Shaping a nanobody against a MarR family regulator

A helix-borne phenylalanine was the most distinctive residue of this site, part of a hydrophobic patch accompanied by asparagines and several acidic side chains. The target was a MarR family transcriptional regulator from Ligilactobacillus, and the binder was a nanobody. All structures and effects described here came from a structural model and remain plausible but untested predictions.

Target sequence: MDNMNKSTIEYLVAKFNRKIRLSLNRELLKYGLNEANFYYLFVVINNPGINQVQMIKLLDREQSIVTKQISNLVKNGWLEKRKSTTDHRQTELYPTSKTLDNIDDITEITEKVSAEVTSNLSEKESATLQKLLQKVL

Starting nanobody: EVQLVESGGGVVQPGRSLRLSCAASGFIFSRFRMSWVRQAPGKGLEWIGDIRLNGKTKYNPSLKSLVTISRDDSTNTLYLQMNSLRAEDTAIYYCAKMGYGGFPDSYLWGKGTLVTVSS

Here is the predicted structure of the unmutated complex.
Amino acid sequence: MDNMNKSTIEYLVAKFNRKIRLSLNRELLKYGLNEANFYYLFVVINNPGINQVQMIKLLDREQSIVTKQISNLVKNGWLEKRKSTTDHRQTELYPTSKTLDNIDDITEITEKVSAEVTSNLSEKESATLQKLLQKVL
Amino acid sequence: EVQLVESGGGVVQPGRSLRLSCAASGFIFSRFRMSWVRQAPGKGLEWIGDIRLNGKTKYNPSLKSLVTISRDDSTNTLYLQMNSLRAEDTAIYYCAKMGYGGFPDSYLWGKGTLVTVSS
Repeated sequence: MDNMNKSTIEYLVAKFNRKIRLSLNRELLKYGLNEANFYYLFVVINNPGINQVQMIKLLDREQSIVTKQISNLVKNGWLEKRKSTTDHRQTELYPTSKTLDNIDDITEITEKVSAEVTSNLSEKESATLQKLLQKVL
Repeated sequence: EVQLVESGGGVVQPGRSLRLSCAASGFIFSRFRMSWVRQAPGKGLEWIGDIRLNGKTKYNPSLKSLVTISRDDSTNTLYLQMNSLRAEDTAIYYCAKMGYGGFPDSYLWGKGTLVTVSS
């Protein structure tokens, strides 16, 4: 039964991720956001004027997924597109006032979810978990 | 280009008060959380507190009664008021722009200002 240690890590990570995703989706529902798209807001607010090519590289995700999520966020008033002044074929992404007015509260949701999913750990254990995850990733 | 320039440090006697300033440029100051952090000689970094967009603050519990963080969005300036200074408050004090989303490179730091509490 020596395979149980390897399966246990893979299973535990999948289960932990599911806890995080479910909690994020619950907390973000009132914004019309979910675990798959809210992070794009953080990328754009940290990098105003970022284009889709830069977004795809930074998020390391398929172009079709990134394009669809950006389009939905623009349609729902979170982001706006502006044409680049140096290359009119490129669009640059900016946060709207909706994003700027809500981003602090959305950030607090991520802190709340992190605390919830690690509530059985001490502060030292949580810090150790974070360091070990950074080491693996 | 984001720039954070701390000022107001110097030598101060125990028991006195001191206000530090941080002049910010190169970003929309009113849209970011800001933080103060210090590093005493030979010690690690110590979080002092942060201030949100609406002006609400959170403080290190061990410093809460001794410090006040404020911001003036009209002048792009962050402040740290410190009261009843003690020798253990001797440190380099850093201003920080907090990024969103926990990205490793989203925090930006000033170069710091030295405060020495000495008789």

Numbering ran sequentially along each chain, following no antibody scheme. Each mutant was made from, and compared with, the best design so far, called the template.

Y100E changed a CDR3 tyrosine that lay against the target's Phe42, Ile45, Ile103 and Thr107 and made a backbone hydrogen bond to its Asn46. The mutant was predicted to perform far worse than the template. No reliable pose emerged, probably because a carboxylate is costly to bury among hydrophobic side chains.

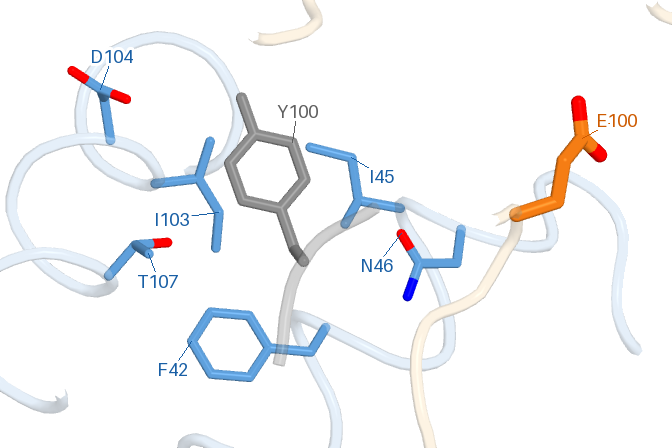
Y100E laid onto the template's pose, with the old side chain gray, the new one orange, and target residues including Phe42, Ile45 and Ile103 blue. Only one of the repeated predictions is pictured each time, with dashes for its possible hydrogen bonds; a bond that most other predictions lack is treated as absent in the text.

R52Y with Y100T replaced the same tyrosine and a CDR2 arginine that formed a salt bridge with target Glu108. The computed effect was highly unfavorable. Again the binder could not be placed with confidence; losing the ring, the charge pair or both could have been responsible.

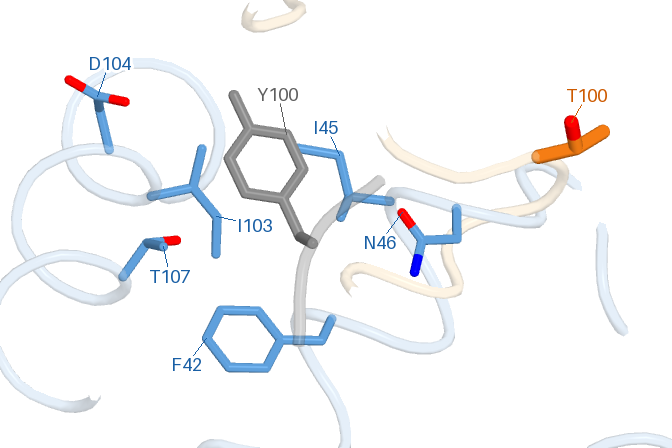
Y100T laid onto the template's pose, near target Phe42, Ile45 and Ile103.

Y107D altered a CDR3 residue with no lasting target contact. It yielded a tighter predicted binder and became the template. The aspartate made no steady contact either. Elsewhere, binder Phe32 met target Asn46 and binder Leu53 gained a backbone hydrogen bond to target Asp104, while other contacts lapsed, including binder Arg31's salt bridge. These shifts did not clearly explain the gain.

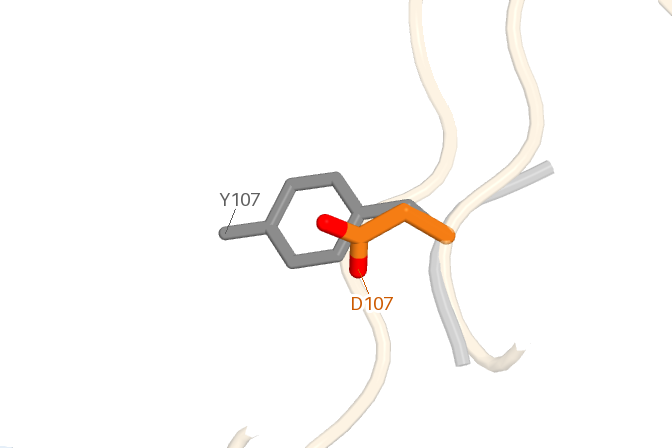
Y107D, with no target residue near enough to be drawn.

F103Y and S106H changed two CDR3 residues: the phenylalanine touched target Tyr39, Val43 and Leu58, and the serine grazed target Asn46. The prediction came out worse. The histidine settled against Asn46, but the tyrosine lost Leu58. Its hydroxyl may have suited that nonpolar spot poorly, though neither mutation was tested alone.

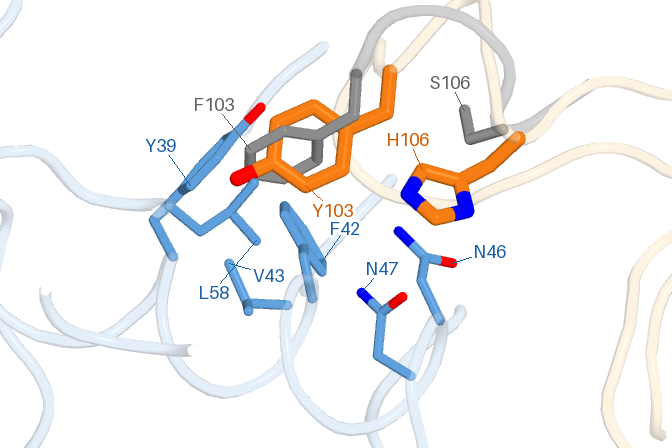
F103Y and S106H near target Tyr39, Val43, Asn46 and Leu58.

R52L with L53R swapped two CDR2 neighbors. The arginine had touched target Asp104 and paired with Glu108, while the leucine's backbone bonded to Asp104. Predicted affinity was lower than the template's. Binder Leu52 held no steady contact, and Arg53 bonded to the backbone of target Leu100, suggesting that the relocated charge did not replace the salt bridge.

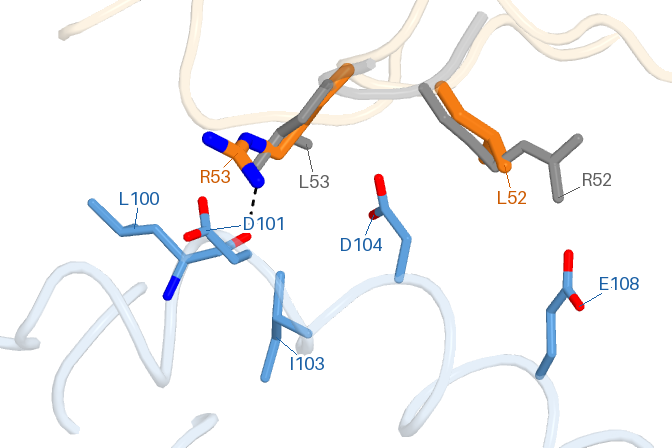
R52L and L53R near target Leu100, Asp104 and Glu108.

R31I and M98I replaced a CDR1 arginine resting on target Leu100 and a CDR3 methionine without a stable target partner. The pair was likely an improvement and was carried forward. Binder Ile31 kept the Leu100 contact, Ile98 made none, and Ile28 reached target Pro48, although Arg33 lost its bridge to target Glu111. A nonpolar residue plausibly suited Leu100 better, but either mutation could have contributed.

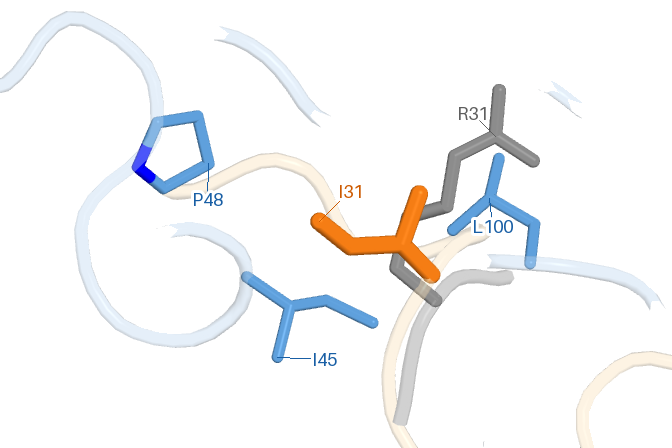
R31I near target Ile45, Pro48 and Leu100.

G101V added a side chain where CDR3 only brushed target Tyr39 and Phe42. In the model, this form performed far worse than the template. The valine did contact target Phe42 and Thr110, so added contact was no guarantee of benefit. The loop probably needed glycine's small size or backbone freedom.

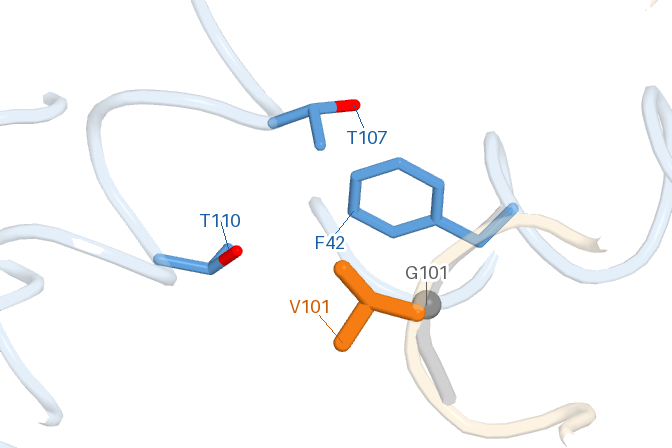
G101V near target Phe42, Thr107 and Thr110.

I31Y with G99A changed the isoleucine on target Leu100 and a CDR3 glycine at the fringe of target Asn46. The predicted effect was favorable, and this mutant became the template. Binder Tyr31 spread across target Ile45, Pro48, Pro95 and Leu100, while Ala99 stayed marginal and Phe103 left target Tyr39 and Val43. Aromatic rings stack well on prolines, which may explain the gain, though the alanine could also have steadied its loop.

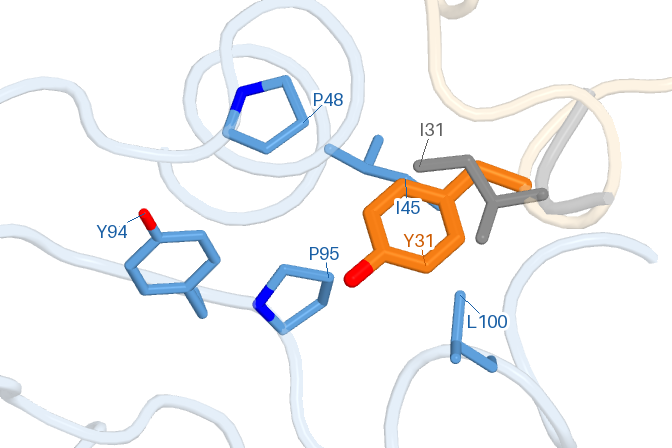
I31Y near target Ile45, Pro48, Pro95 and Leu100.

Y100L and G101I replaced the tyrosine, now against target Phe42, Ile45, Asn46 and Ile103, and the lightly engaged glycine beside it. They yielded a much looser predicted binder. The leucine lost Ile103 and the backbone bond to Asn46, and the isoleucine met target Thr110. Removing the glycine might have sufficed, with poorer filling of the patch adding to the cost.

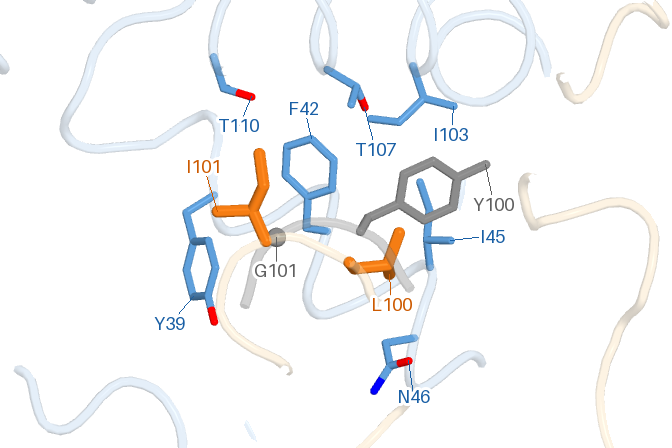
Y100L and G101I near target Phe42, Ile45, Asn46 and Thr110.

L53R with S106I altered the leucine touching target Leu100 and a serine that now lacked steady contact. The prediction showed little difference, and the template stayed. Binder Arg53 kept that contact and the backbone bond to target Asp104, adding a bond to Leu100's backbone, while Ile106 found no partner. Arginine's aliphatic stem apparently stood in for leucine, which pointed to R52L as the likelier problem in the earlier swap.

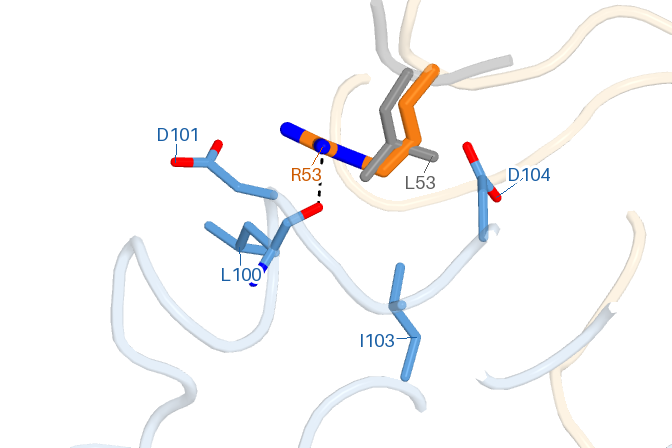
L53R near target Leu100, Asp101 and Asp104.

D105E lengthened a CDR3 aspartate that hydrogen-bonded to target Asn46. Computed affinity was similar, and the mutation was not kept. The glutamate still touched Asn46 but lost the bond, which therefore seemed to contribute little.

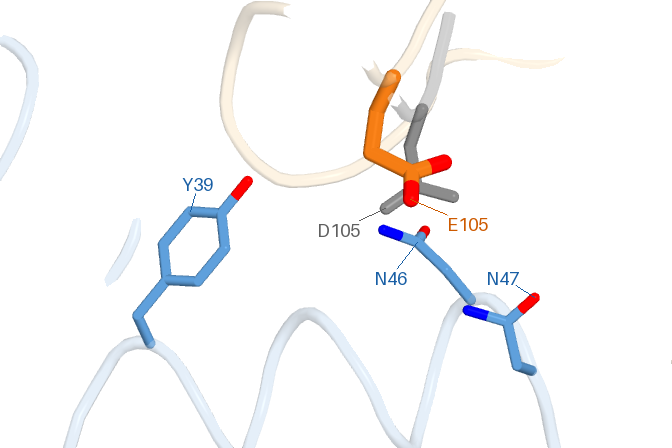
D105E near target Tyr39, Asn46 and Asn47.

L53H and G101A changed the leucine at target Leu100 and Asp104 and the glycine skimming target Tyr39 and Phe42. This was likely a large setback. The histidine bonded to target Asp101 and the Leu100 backbone but lost Asp104. The alanine made only faint contact, and binder Tyr100 and Asp105 lost their bonds to target Asn46. Even a methyl group may have distorted CDR3, although the histidine could not be cleared.

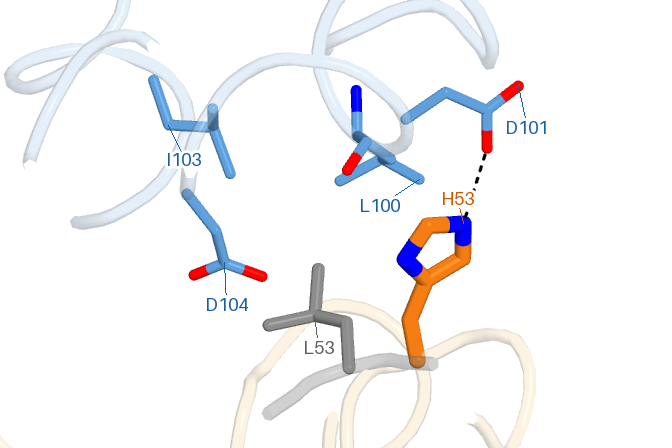
L53H near target Leu100, Asp101 and Asp104.

Y31F with Y100N replaced the tyrosines lying on the target's prolines and on its Phe42 patch. The mutant was predicted to perform worse than the template. Binder Phe31 retained its predecessor's partners, whereas Asn100 lost target Ile103 and added a hydrogen bond to target Asn46. That bond probably did not repay the lost hydrophobic surface, though the missing hydroxyl at position 31 might also have mattered.

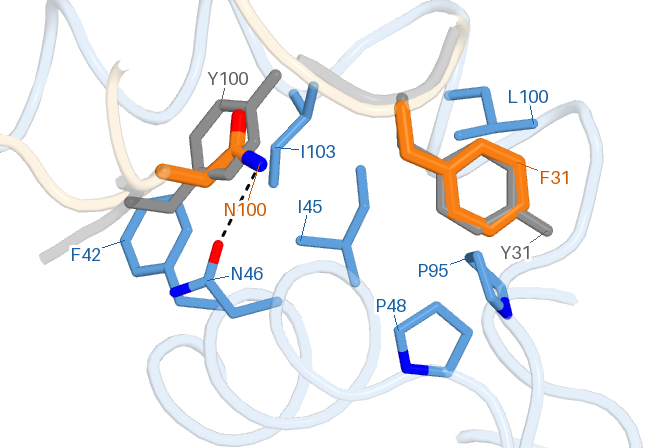
Y31F and Y100N near target Phe42, Asn46, Pro48 and Pro95.

Y100I and G102Y changed the tyrosine on the Phe42 patch and a CDR3 glycine whose backbone bonded to target Tyr39. The modelled effect was strongly unfavorable. The isoleucine kept most partners but no longer packed against target Asn46. The new tyrosine traded the backbone bond for contacts with target Phe38, Tyr39, Phe42 and Thr110. Branching at one position or bulk at the other may have strained the loop.

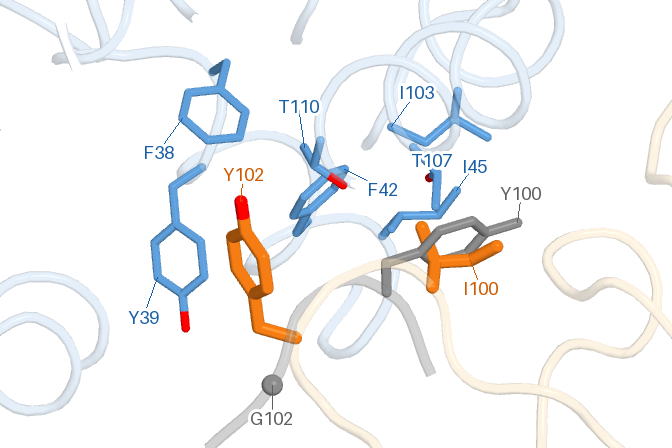
Y100I and G102Y near target Phe38, Tyr39, Phe42 and Ile103.

Y31F with L53Y altered two residues that shared target Leu100. Together they gave a far looser binder in the prediction. The phenylalanine lost target Ile45, and the new tyrosine bonded to target Asp101 while giving up the backbone bond to Asp104. As with histidine, a ring at binder position 53 may have displaced CDR2.

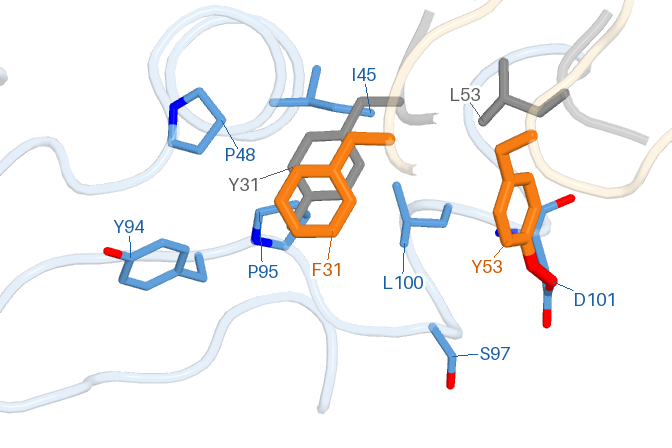
Y31F and L53Y near target Pro48, Pro95, Leu100 and Asp101.

R52K and P104W replaced the arginine paired with target Glu108 and a CDR3 proline on target Leu58. The computed verdict was worse. The lysine preserved the arginine's contacts and the tryptophan reached target Tyr39, Val43, Leu58 and Leu59, but binder Lys58 lost its own bridge to Glu108. That loss, or the loss of proline's rigidity, may have outweighed the added surface.

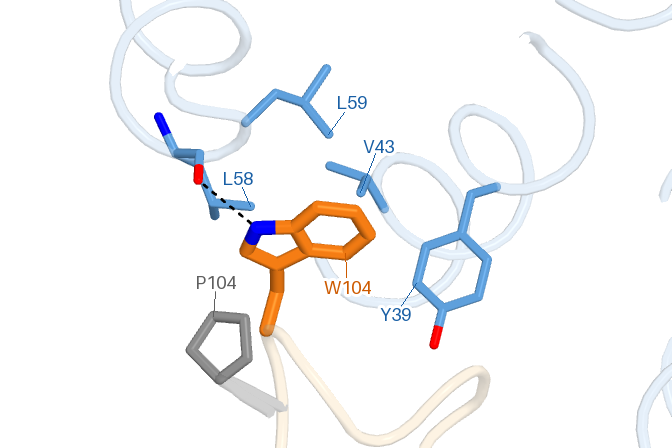
P104W near target Tyr39, Val43, Leu58 and Leu59.

F32V with Y100I removed two rings, in CDR1 and CDR3, that both touched target Asn46. Expected affinity was far lower than the template's. The valine made no lasting contact, and the isoleucine kept the backbone bond to Asn46 without packing against it. The smaller side chains probably left that asparagine poorly enclosed.

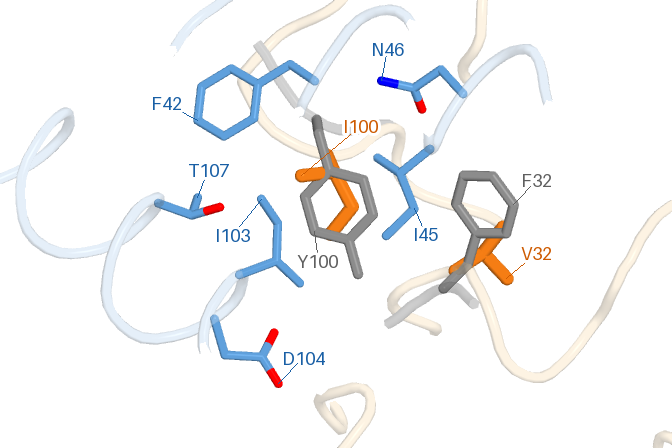
F32V and Y100I near target Phe42, Ile45, Asn46 and Ile103.

Y31I and L53A shrank the tyrosine spanning the target's prolines and the leucine at target Leu100 and Asp104. This was likely a major setback. The isoleucine held target Ile45 and Leu100 but neither proline, and the alanine scarcely reached Asp104. Both presumably gave up useful hydrophobic cover.

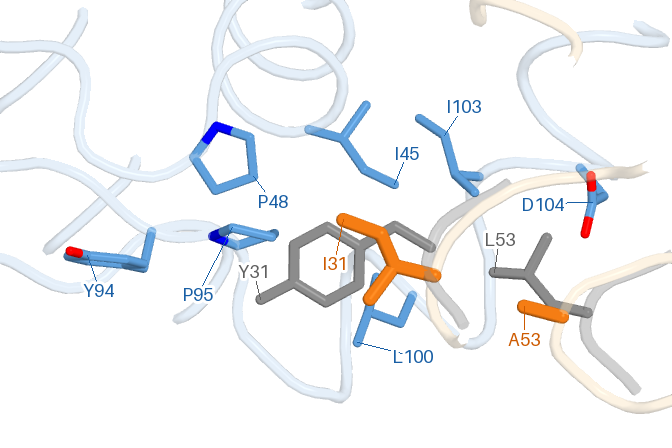
Y31I and L53A near target Ile45, Pro48, Pro95, Leu100 and Asp104.

The best design overall was thus the template reached with I31Y and G99A. It differed from the start by R31Y, M98I, G99A and Y107D, and was predicted to be far better, with a confidently modelled interface.

Final nanobody: EVQLVESGGGVVQPGRSLRLSCAASGFIFSYFRMSWVRQAPGKGLEWIGDIRLNGKTKYNPSLKSLVTISRDDSTNTLYLQMNSLRAEDTAIYYCAKIAYGGFPDSDLWGKGTLVTVSS

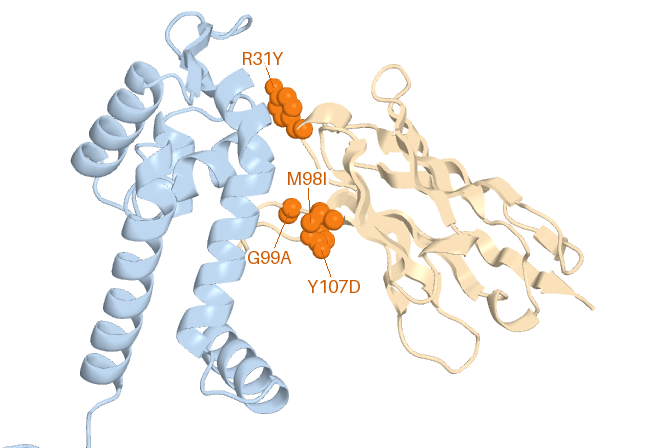
The final complex, with the target pale blue, the binder pale orange, and side chains that differ from the start as orange spheres.

The predictions favored a binder with two aromatic anchors: Tyr100 against target Phe42, Ile45, Asn46 and Ile103, and Tyr31 across target Ile45, Pro48, Pro95 and Leu100. Around them, binder Phe32 covered target Asn46, Pro104 rested on target Leu58, and the positive Arg52 and Lys58 paired with target Glu108. Binder position 53 suited leucine or, apparently, arginine, both of which touched Leu100 and preserved the backbone bond to target Asp104. Aspartate was preferred to tyrosine at binder position 107, for unclear reasons.

The clearest things to avoid in the binder were a negative charge at position 100 and the loss of Gly101. On the weaker evidence of paired mutations, the predictions also disfavored smaller residues at 100, rings at 53, removal of the charge at 52, and bulk at 102 or 104. They favored broad rings on the target's hydrophobic patches, cations at its acidic edge, and a compact, glycine-rich CDR3.